# Nanobody edits on a bacterial TIR domain-containing protein

A single arginine stands out on this target surface: a positive charge beside a largely greasy patch, with asparagines close by. The target is a bacterial TIR domain-containing protein, and the binder is a nanobody. Structures and outcomes alike are computer predictions, resting on how a model rates the interface and not on any measurement.

Target sequence: MIFLSHNHNDKGIIEPIAIRLADIFGQDQVFYDSWSMQPGDGIIDKMNEGLEKTTHFFFFVSANSLKSNMVKMEWQNAIFKASNGKCKVIPVRLDSSSMPAILSQSLYIDLYSNGLDASIGQMVNVIQGNSTFSSSNNVFSNLTFELTQKSENELEIKIAANYYLEPIPNFLILVDNEDGELKFELPNENMFVGGFNKGVPLNNGRVVNAQLMRAPRGITPTIPLRILMKKTDGVDFKFIGVLHQTSEEEYQPIPIKQ

Starting nanobody: QVQLQESGGGLVQAGGSLRLSCAASGTIFRKYDLGWYRQAPGKERELVASISITGTTYYADSVKGRFTISRDNAKNTVYLQMNSLKPEDTAVYYCAVDLDISIGRRRGLNYWGQGTQVTVSS

Computed backbone of the complex, before any changes:
């Protein structure tokens, strides 16, 4: 059971997280703000039921939640369970508020600085029993890609959203190929916005080339994006990876599907 | 859990050769690019070589033509063959998952083994 402890004034930030975690783990595994309440349910009784079943407690830290007596009771109870090895408590930072001292000694998830997608990846890793390298190397991603050799000169890149809609259809296909060596198409779309960019610096210090691909639609679990990469004889595919735009100036790699 | 395990470091004379090995789990090996970083005393870590999941290789200019990275999919192992070694190649060499192909202020995840010492005497 995953418990999402938050103040109701933060619900706009938490609800997208709850929905995504429910899509991954099942709605019956996520205890969220409505408390799965039915007419006639008691708020305190439903909270106690959820806390009793909880294995992973996410405390969403904000100015709102730090002032809430109900939220304080929730994380104080979760700290007691954690001292007995029955629950893992994970703080999630929503704003610049100071974290309670007992929680500040733990590794926390910084949604405020790192954004939603990175934070969901960290939450999934923690829920799946990660605290080590293997958890980090198996980071959750809603988006994956597959490579299929269609012919000697044709390589298909299929980008899939595995759990929920990805509304930002903006990708960089990283290559070491020179301009003019490759042609890129979306065989199942009427159009795309794109261009070949030379000399793109990566955070690891490497400088590569990249094809920008902006599809005319979002990526859904039922409708993947297919990109066809074509070359001529005597040219090699020097494919590096696929980046997805996560904010105005941020691109993050998506993993290959196995 | 999975770990990156480096081996093959040691002391060698200038002009000599070493072969570094990095064993990884099959899950990491199939999903992520792997590479080698090095860190000399008092310097920042630098990317030396990497190999993509599709076999595309990269080399830093300082080692191009002397170092060769390769992968053995059956053994989930990445190798760095280091030839014509120079004293300036002296460093701790780290096998790493090279997720840091990202762009922008937020860094990608970039995880390393414990490292193996390479010392090149003049």
């Amino acid at each position: 059971m995953i418990f999402l402890s938050h103040n109701h004034n933060d619900k706009g930030i938490i609800e997208p997280i709850a929905i995504r975690l429910a899509d991954i783990f099942g709605q019956d595994q996520v205890f969220y703000d409505s408390w799965s309440m039915q007419p006639g349910d008691g708020i305190i009784d439903k909270m106690n039921e959820g806390l009793e079943k909880t294995t992973h407690f996410f405390f969403f830290v904000s100015a709102n939640s730090l002032k809430s007596n109900m939220v304080k009771m929730e994380w104080q109870n979760a700290i007691f369970k954690a001292s007995n090895g029955k629950c893992k408590v994970i703080p999630v930072r929503l704003d610049s508020s100071s974290m309670p001292a007992i929680l500040s000694q733990s590794l926390y998830i910084d949604l405020y600085s790192n954004g939603l997608d990175a934070s969901i990846g960290q939450m999934v890793n923690v829920i799946q029993g990660n605290s080590t390298f293997s958890s980090s190397n198996n980071v959750f991603s809603n988006l994956t890609f597959e490579l299929t050799q269609k012919s000697e000169n044709e390589l298909e890149i299929k980008i899939a959203a595995n759990y929920y809609l990805e509304p930002i259809p903006n990708f960089l296909i990283l290559v070491d190929n020179e301009d003019g060596e490759l042609k890129f198409e979306l065989p199942n779309e009427n159009m795309f916005v794109g261009g070949f960019n030379k000399g793109v610096p990566l955070n690891n210090g490497r400088v590569v080339n990249a094809q920008l691909m902006r599809a005319p639609r979002g990526i859904t679990p039922t409708i993947p994006l297919r990109i066809l990469m074509k070359k001529t004889d005597g040219v090699d595919f020097k494919f590096i990876g696929v980046l997805h735009q996560t904010s105005e100036e941020e691109y993050q790699p998506i993993p290959i599907k196995q | 859990q999975v770990q990156l395990q480096e081996s093959g470091g040691g002391l060698v004379q200038a002009g000599g050769s070493l072969r570094l090995s990095c064993a990884a789990s099959g899950t990491i090996f199939r999903k992520y690019d792997l590479g080698w970083y090095r860190q000399a005393p008092g310097k920042e870590r630098e990317l030396v070589a990497s190999i993509s999941i599709t076999g595309t290789t990269y080399y830093a200019d300082s080692v191009k033509g002397r170092f060769t990275i390769s992968r053995d999919n059956a053994k989930n192992t990445v190798y760095l063959q280091m030839n014509s070694l120079k004293p300036e190649d002296t460093a701790v060499y780290y096998c790493a998952v090279d997720l840091d192909i990202s762009i922008g202020r937020r860094r990608g995840l970039n995880y390393w083994g414990q490292g193996t010492q390479v010392t090149v005497s003049s």

Numbering is sequential along each chain, so nanobody numbers do not follow an antibody scheme. The arginine is Arg206 of the target. Around it lie target Leu202, Leu243 and Tyr251, the polar pair Asn203 and Asn204, and an edge running from Phe239 to Ile256. In the starting design, CDR3 covers the greasy patch and the asparagines, CDR2 reaches Arg206 and Phe239, and CDR1 sits at the rim.

## Y58D

Tyr58, in CDR2, lies against target Arg206. The edit swaps its aromatic ring for a short, negatively charged side chain.

Y58D: predicted binding deteriorates versus the running best, here the starting design. The model finds no reliable placement for Asp58. Opposite charges might seem to suit each other here, but the loss of the broad ring probably costs more.

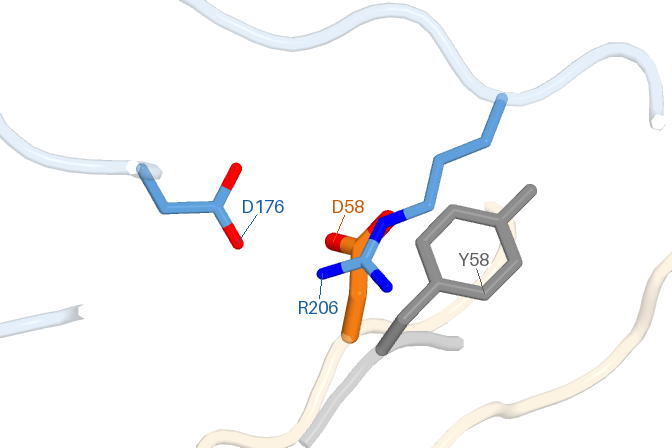
Close-up of Y58D near target Asp176 and Arg206, with the old side chain gray, the new one orange and the target's residues blue. Each close-up shows one of several predicted models, with close polar atoms joined by dashes; the description keeps to bonds found in a majority of the models.

## K31I

Lys31, in CDR1, rests on target Gln258 at the rim of the site. The edit replaces a long, charged side chain with a greasy one.

In terms of binding the target, K31I presumably makes the binder inferior to the running best, still the starting design. Ile31 has no dependable position in the model. A likely reason is that isoleucine has no polar group to offer at this exposed rim.

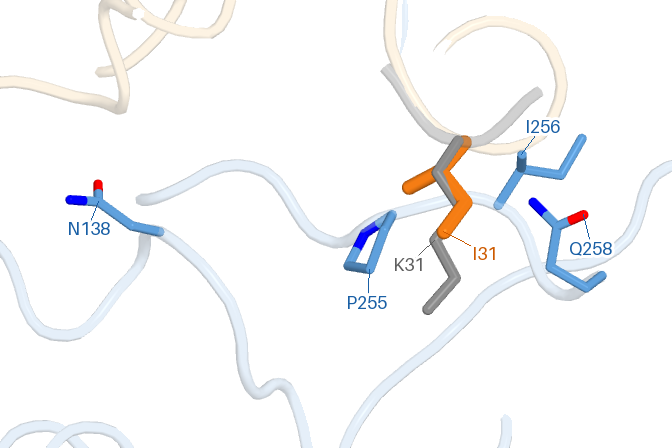
Close-up of K31I with target Asn138, Pro255, Ile256 and Gln258.

## S102G

Ser102, in CDR3, shares a backbone-to-backbone hydrogen bond with target Asn203. Its backbone and its side chain each hydrogen-bond that residue too, and it also sits against target Gln252. The edit removes the side chain.

Taken alone, the S102G variant may well bind the target more tightly than the running best, by the model's estimate. It becomes the new running best. Gly102 keeps the backbone bonds but loses the side-chain contacts, while the backbone of Arg106 gains a hydrogen bond to Asn203. That new bond may help, but the contacts don't clearly explain the gain.

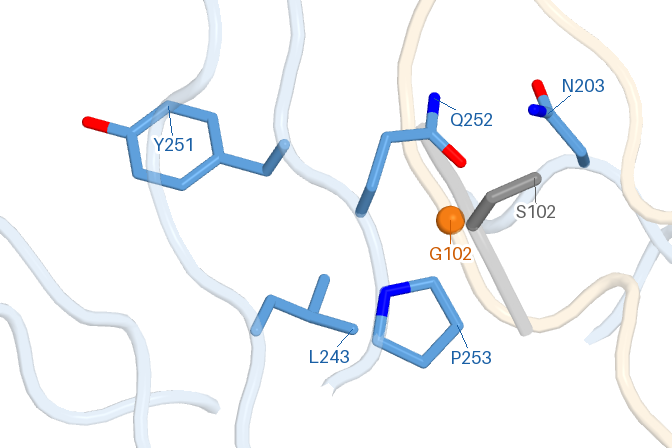
Close-up of S102G with target Asn203, Leu243, Tyr251, Gln252 and Pro253.

## D100N

Asp100, in CDR3, shares a backbone-to-backbone hydrogen bond with target Asn204. The edit removes its charge and keeps its size.

If the binder undergoes D100N, its complex with the target is expected to form about as readily as the running best's. The edit is not carried forward. Asn100 keeps the backbone bond and now also touches Asn203 and Asn204 with its side chain. Elsewhere, Tyr32 meets target Pro255 and Ser52 meets target Ile240. The key bond is between backbones, which probably explains why the lost charge matters little.

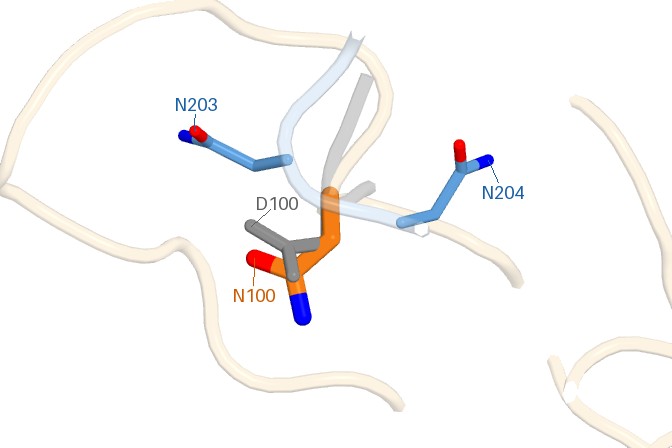
Close-up of D100N with target Asn203 and Asn204.

## I103Q

Ile103, in CDR3, nestles among target Leu202, Leu243 and Tyr251, and pairs with Tyr251 backbone to backbone. The edit puts a polar amide in its place.

I103Q: predicted binding deteriorates sharply versus the running best, which stays the S102G design. The model cannot place Gln103 with confidence. A polar side chain probably pays a heavy price in such greasy surroundings.

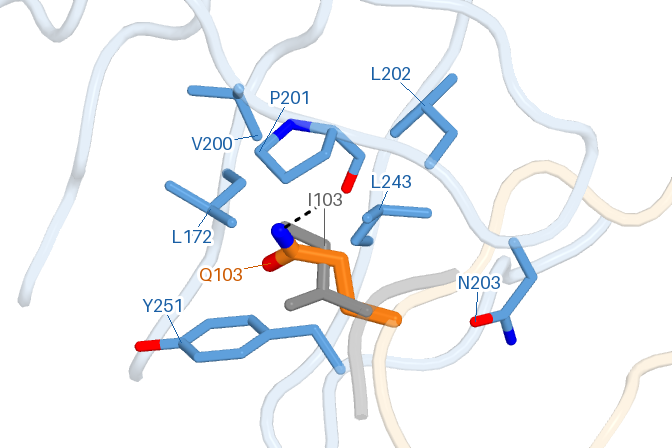
Close-up of I103Q with target Leu172, Val200, Pro201, Leu202, Asn203, Leu243 and Tyr251.

## Y32V and S50L

Two edits come together. Tyr32, in CDR1, makes only slight contact with target Val139, and Ser50, in CDR2, hydrogen-bonds target Arg206. Both are replaced by greasy side chains.

In terms of binding the target, Y32V with S50L presumably makes the binder inferior to the running best, which is kept. Val32 finds no lasting contact, and Leu50 only grazes Asn204 and Arg206. The whole pose shifts, and Ile101 leaves target Leu243. Leucine cannot replace serine's hydrogen bond to the arginine, which may matter, but the two edits cannot be told apart.

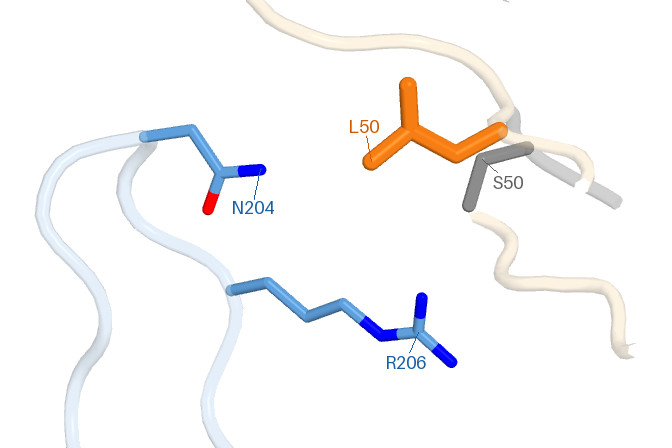
Close-up of S50L with target Asn204 and Arg206.

## R105N

Arg105, in CDR3, hydrogen-bonds target Glu250 through its backbone. The edit exchanges a long, positive side chain for a shorter, neutral one.

Taken alone, the R105N variant may well bind the target as tightly as the running best, the model suggests. The edit is not adopted. Asn105 keeps the same bond, and Tyr111 now touches target Asn137. Since the bond comes from the backbone, the side chain is probably dispensable here.

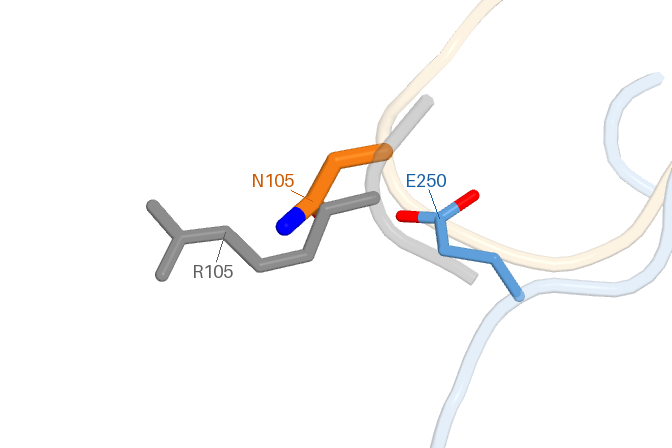
Close-up of R105N with target Glu250.

## I53V

Ile53, in CDR2, sits against target Phe145 and Ile256. The edit trims it slightly and keeps it greasy.

If the binder undergoes I53V, its complex with the target is predicted to form far more readily than the running best's. The edit is carried forward, alongside S102G. Val53 keeps Ile256 but gives up Phe145. CDR1 gains the most: Ile28 reaches target Val139, Tyr32 reaches Pro255, and Lys31 pairs with Ile256 backbone to backbone. In CDR3, Ile103 loses Tyr251, and Arg106 loses a backbone hydrogen bond to Gln252. The smaller side chain may let CDR1 sit closer.

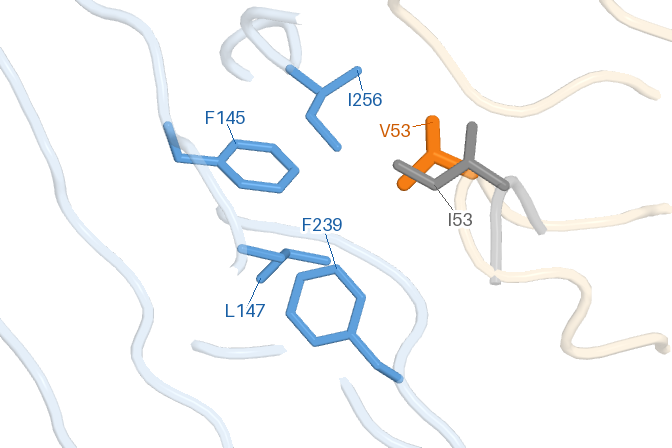
Close-up of I53V with target Phe145, Leu147, Phe239 and Ile256.

## D33Y

Asp33, in CDR1, makes only slight contact with target Ile240. The edit introduces a large aromatic ring.

D33Y: predicted binding deteriorates greatly versus the running best, which remains the design with S102G and I53V. Tyr33 does settle on Ile240, and Ile101 and Ile103 gain Leu202 and Tyr251. Yet Leu47 and Ser50 both lose Arg206, and Asp100 loses a backbone pairing with Asn203. The ring's bulk probably pushes neighbors out of place.

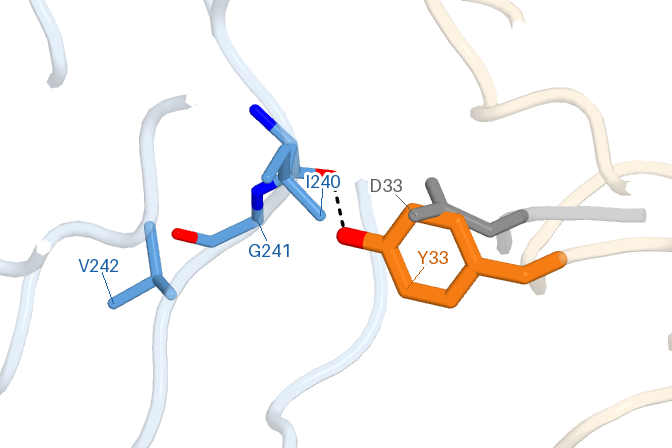
Close-up of D33Y with target Ile240, Gly241 and Val242.

## K31E

Lys31 now touches target Pro255 and pairs with Ile256 backbone to backbone. The edit reverses its charge.

In terms of binding the target, K31E presumably makes the binder far inferior to the running best, which is unchanged. Glu31 only brushes Ile256. Ile28, Tyr32 and Ser52 lose Val139, Pro255 and Ile240, while Arg106 gains contacts with Gln252. The loosened CDR1 fits the poor result, but the contacts don't show why the new charge would loosen it.

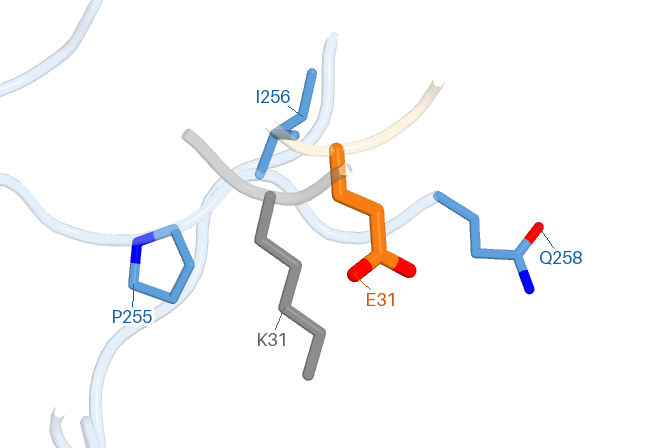
Close-up of K31E with target Pro255, Ile256 and Gln258.

## G104K

Gly104, in CDR3, hydrogen-bonds target Asn203 through its backbone. The edit adds a long, charged side chain where there was none.

Taken alone, the G104K variant may well bind the target far less tightly than the running best, according to the model. The running best stands. Lys104 gets no trustworthy placement. The likely problem is size, in a spot where the backbone lies close to the target.

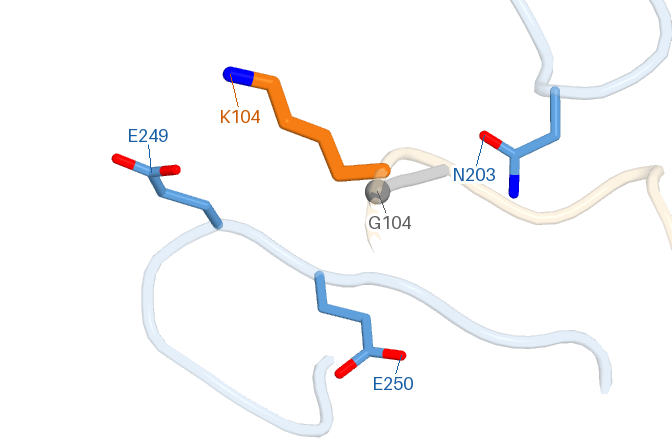
Close-up of G104K with target Asn203, Glu249 and Glu250.

## K31E and G102S

Two edits come together. Lys31 has the contacts described under K31E, and Gly102 bonds Asn203 through its backbone alone. The pair brings in glutamate at 31 and restores the original serine at 102.

If the binder undergoes K31E and G102S together, its complex with the target is predicted to form more readily than the running best's. Both edits are carried forward, with I53V. Glu31 now keeps both Pro255 and the pairing with Ile256. The side chain of Ser102 hydrogen-bonds Asn203 again, and the residue touches Gln252. Ile101 trades Leu243 for Leu174 and Leu202, Asp98 gains Asn204, and Arg106 loses its bond to Asn203. K31E alone does far worse on this same background, so glutamate's effect appears to depend on residue 102. The contacts don't show how.

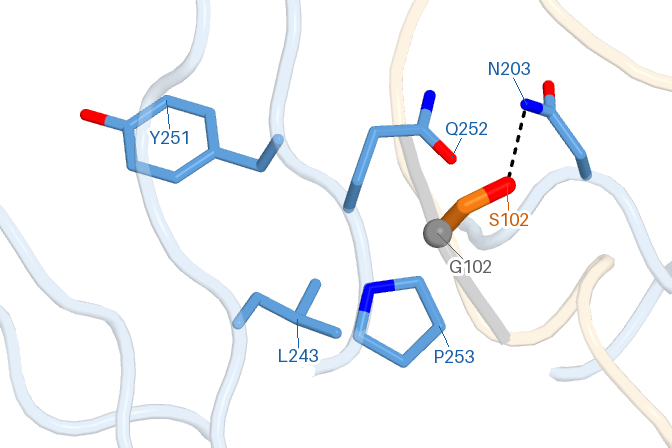
Close-up of G102S with target Asn203, Leu243, Tyr251, Gln252 and Pro253.

## R106K and R107P

Two neighboring CDR3 residues change. Arg106 touches target Glu250 and hydrogen-bonds it through its backbone, and Arg107 sits against Asn203.

R106K with R107P: predicted binding deteriorates greatly versus the running best, which is retained. Lys106 and Pro107 each only graze Asn203. Arg105 loses its backbone bond to Glu250, Asp98 loses Asn204, and Ile101 loses Ile240. Lysine keeps the positive charge, so a change of charge at 106 is not the cause, but the shares of the two edits remain unknown.

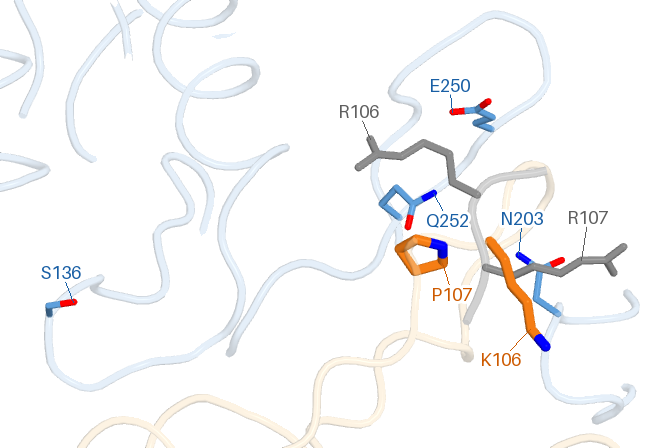
Close-up of R106K and R107P with target Ser136, Asn203, Glu250 and Gln252.

## S52I

Ser52, in CDR2, uses its side chain to hydrogen-bond the backbone of target Phe239, and it touches Ile240. The edit makes it larger and greasy.

In terms of binding the target, S52I presumably makes the binder far inferior to the running best, which is kept. The model has no firm position for Ile52. Isoleucine cannot make serine's hydrogen bond, the likeliest reason for the drop.

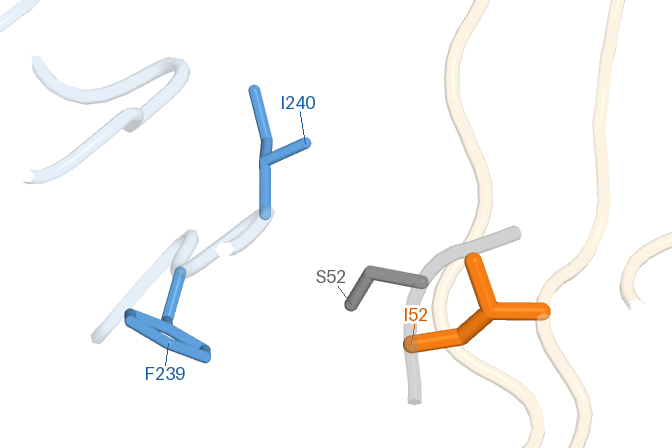
Close-up of S52I with target Phe239 and Ile240.

## E31I

Glu31 touches target Pro255 and pairs with Ile256 backbone to backbone. The edit replaces its charge with a greasy side chain.

Taken alone, the E31I variant may well bind the target far less tightly than the running best, in the model's view. The running best is unchanged. Ile31 cannot be placed reliably. As with K31I, the missing polar group is a plausible cause, though greasy Pro255 and Ile256 nearby make it less than certain.

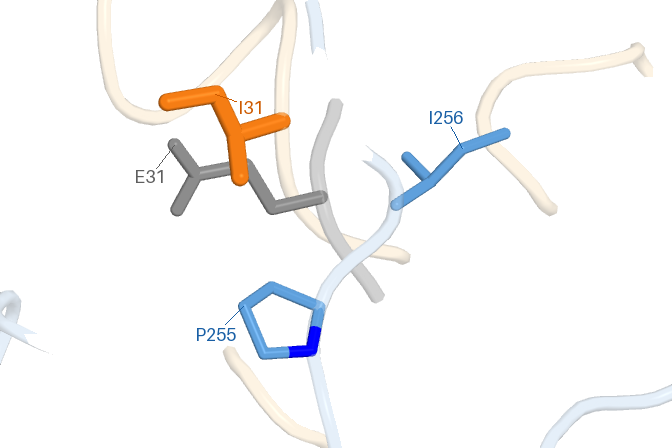
Close-up of E31I with target Pro255 and Ile256.

## The overall best

The overall best is the design with K31E and I53V. Residue 102 is serine, as at the start. It is predicted to bind far better than the starting design.

Best design: QVQLQESGGGLVQAGGSLRLSCAASGTIFREYDLGWYRQAPGKERELVASISVTGTTYYADSVKGRFTISRDNAKNTVYLQMNSLKPEDTAVYYCAVDLDISIGRRRGLNYWGQGTQVTVSS

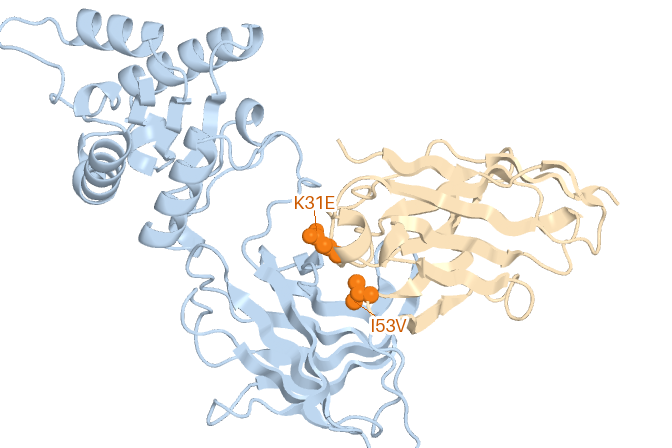
The whole final complex, with the target pale blue, the binder pale orange and the side chains that differ from the start as orange spheres.

## What this target wants from a binder

The predictions favor a greasy CDR3 tip: isoleucine at 103 against Leu202, Leu243 and Tyr251, not a polar side chain. Beside it, residues 100 and 105 hold the target through their backbones and tolerate asparagine. Gly104 should not become lysine. The arginines at 106 and 107 are best kept together, since only their joint replacement is tested.

In CDR2, the predictions favor tyrosine at 58 over aspartate against Arg206, a small hydroxyl side chain at 52 for the backbone of Phe239, and valine over isoleucine at 53 beside Ile256. Serine at 50 also looks useful for Arg206, but its replacement is tested only alongside Y32V.

In CDR1, tyrosine at 33 is best avoided. Position 31 disfavors isoleucine whether it replaces lysine or glutamate. Glutamate there looks good with serine at 102 and poor with glycine, so these two positions are best chosen together.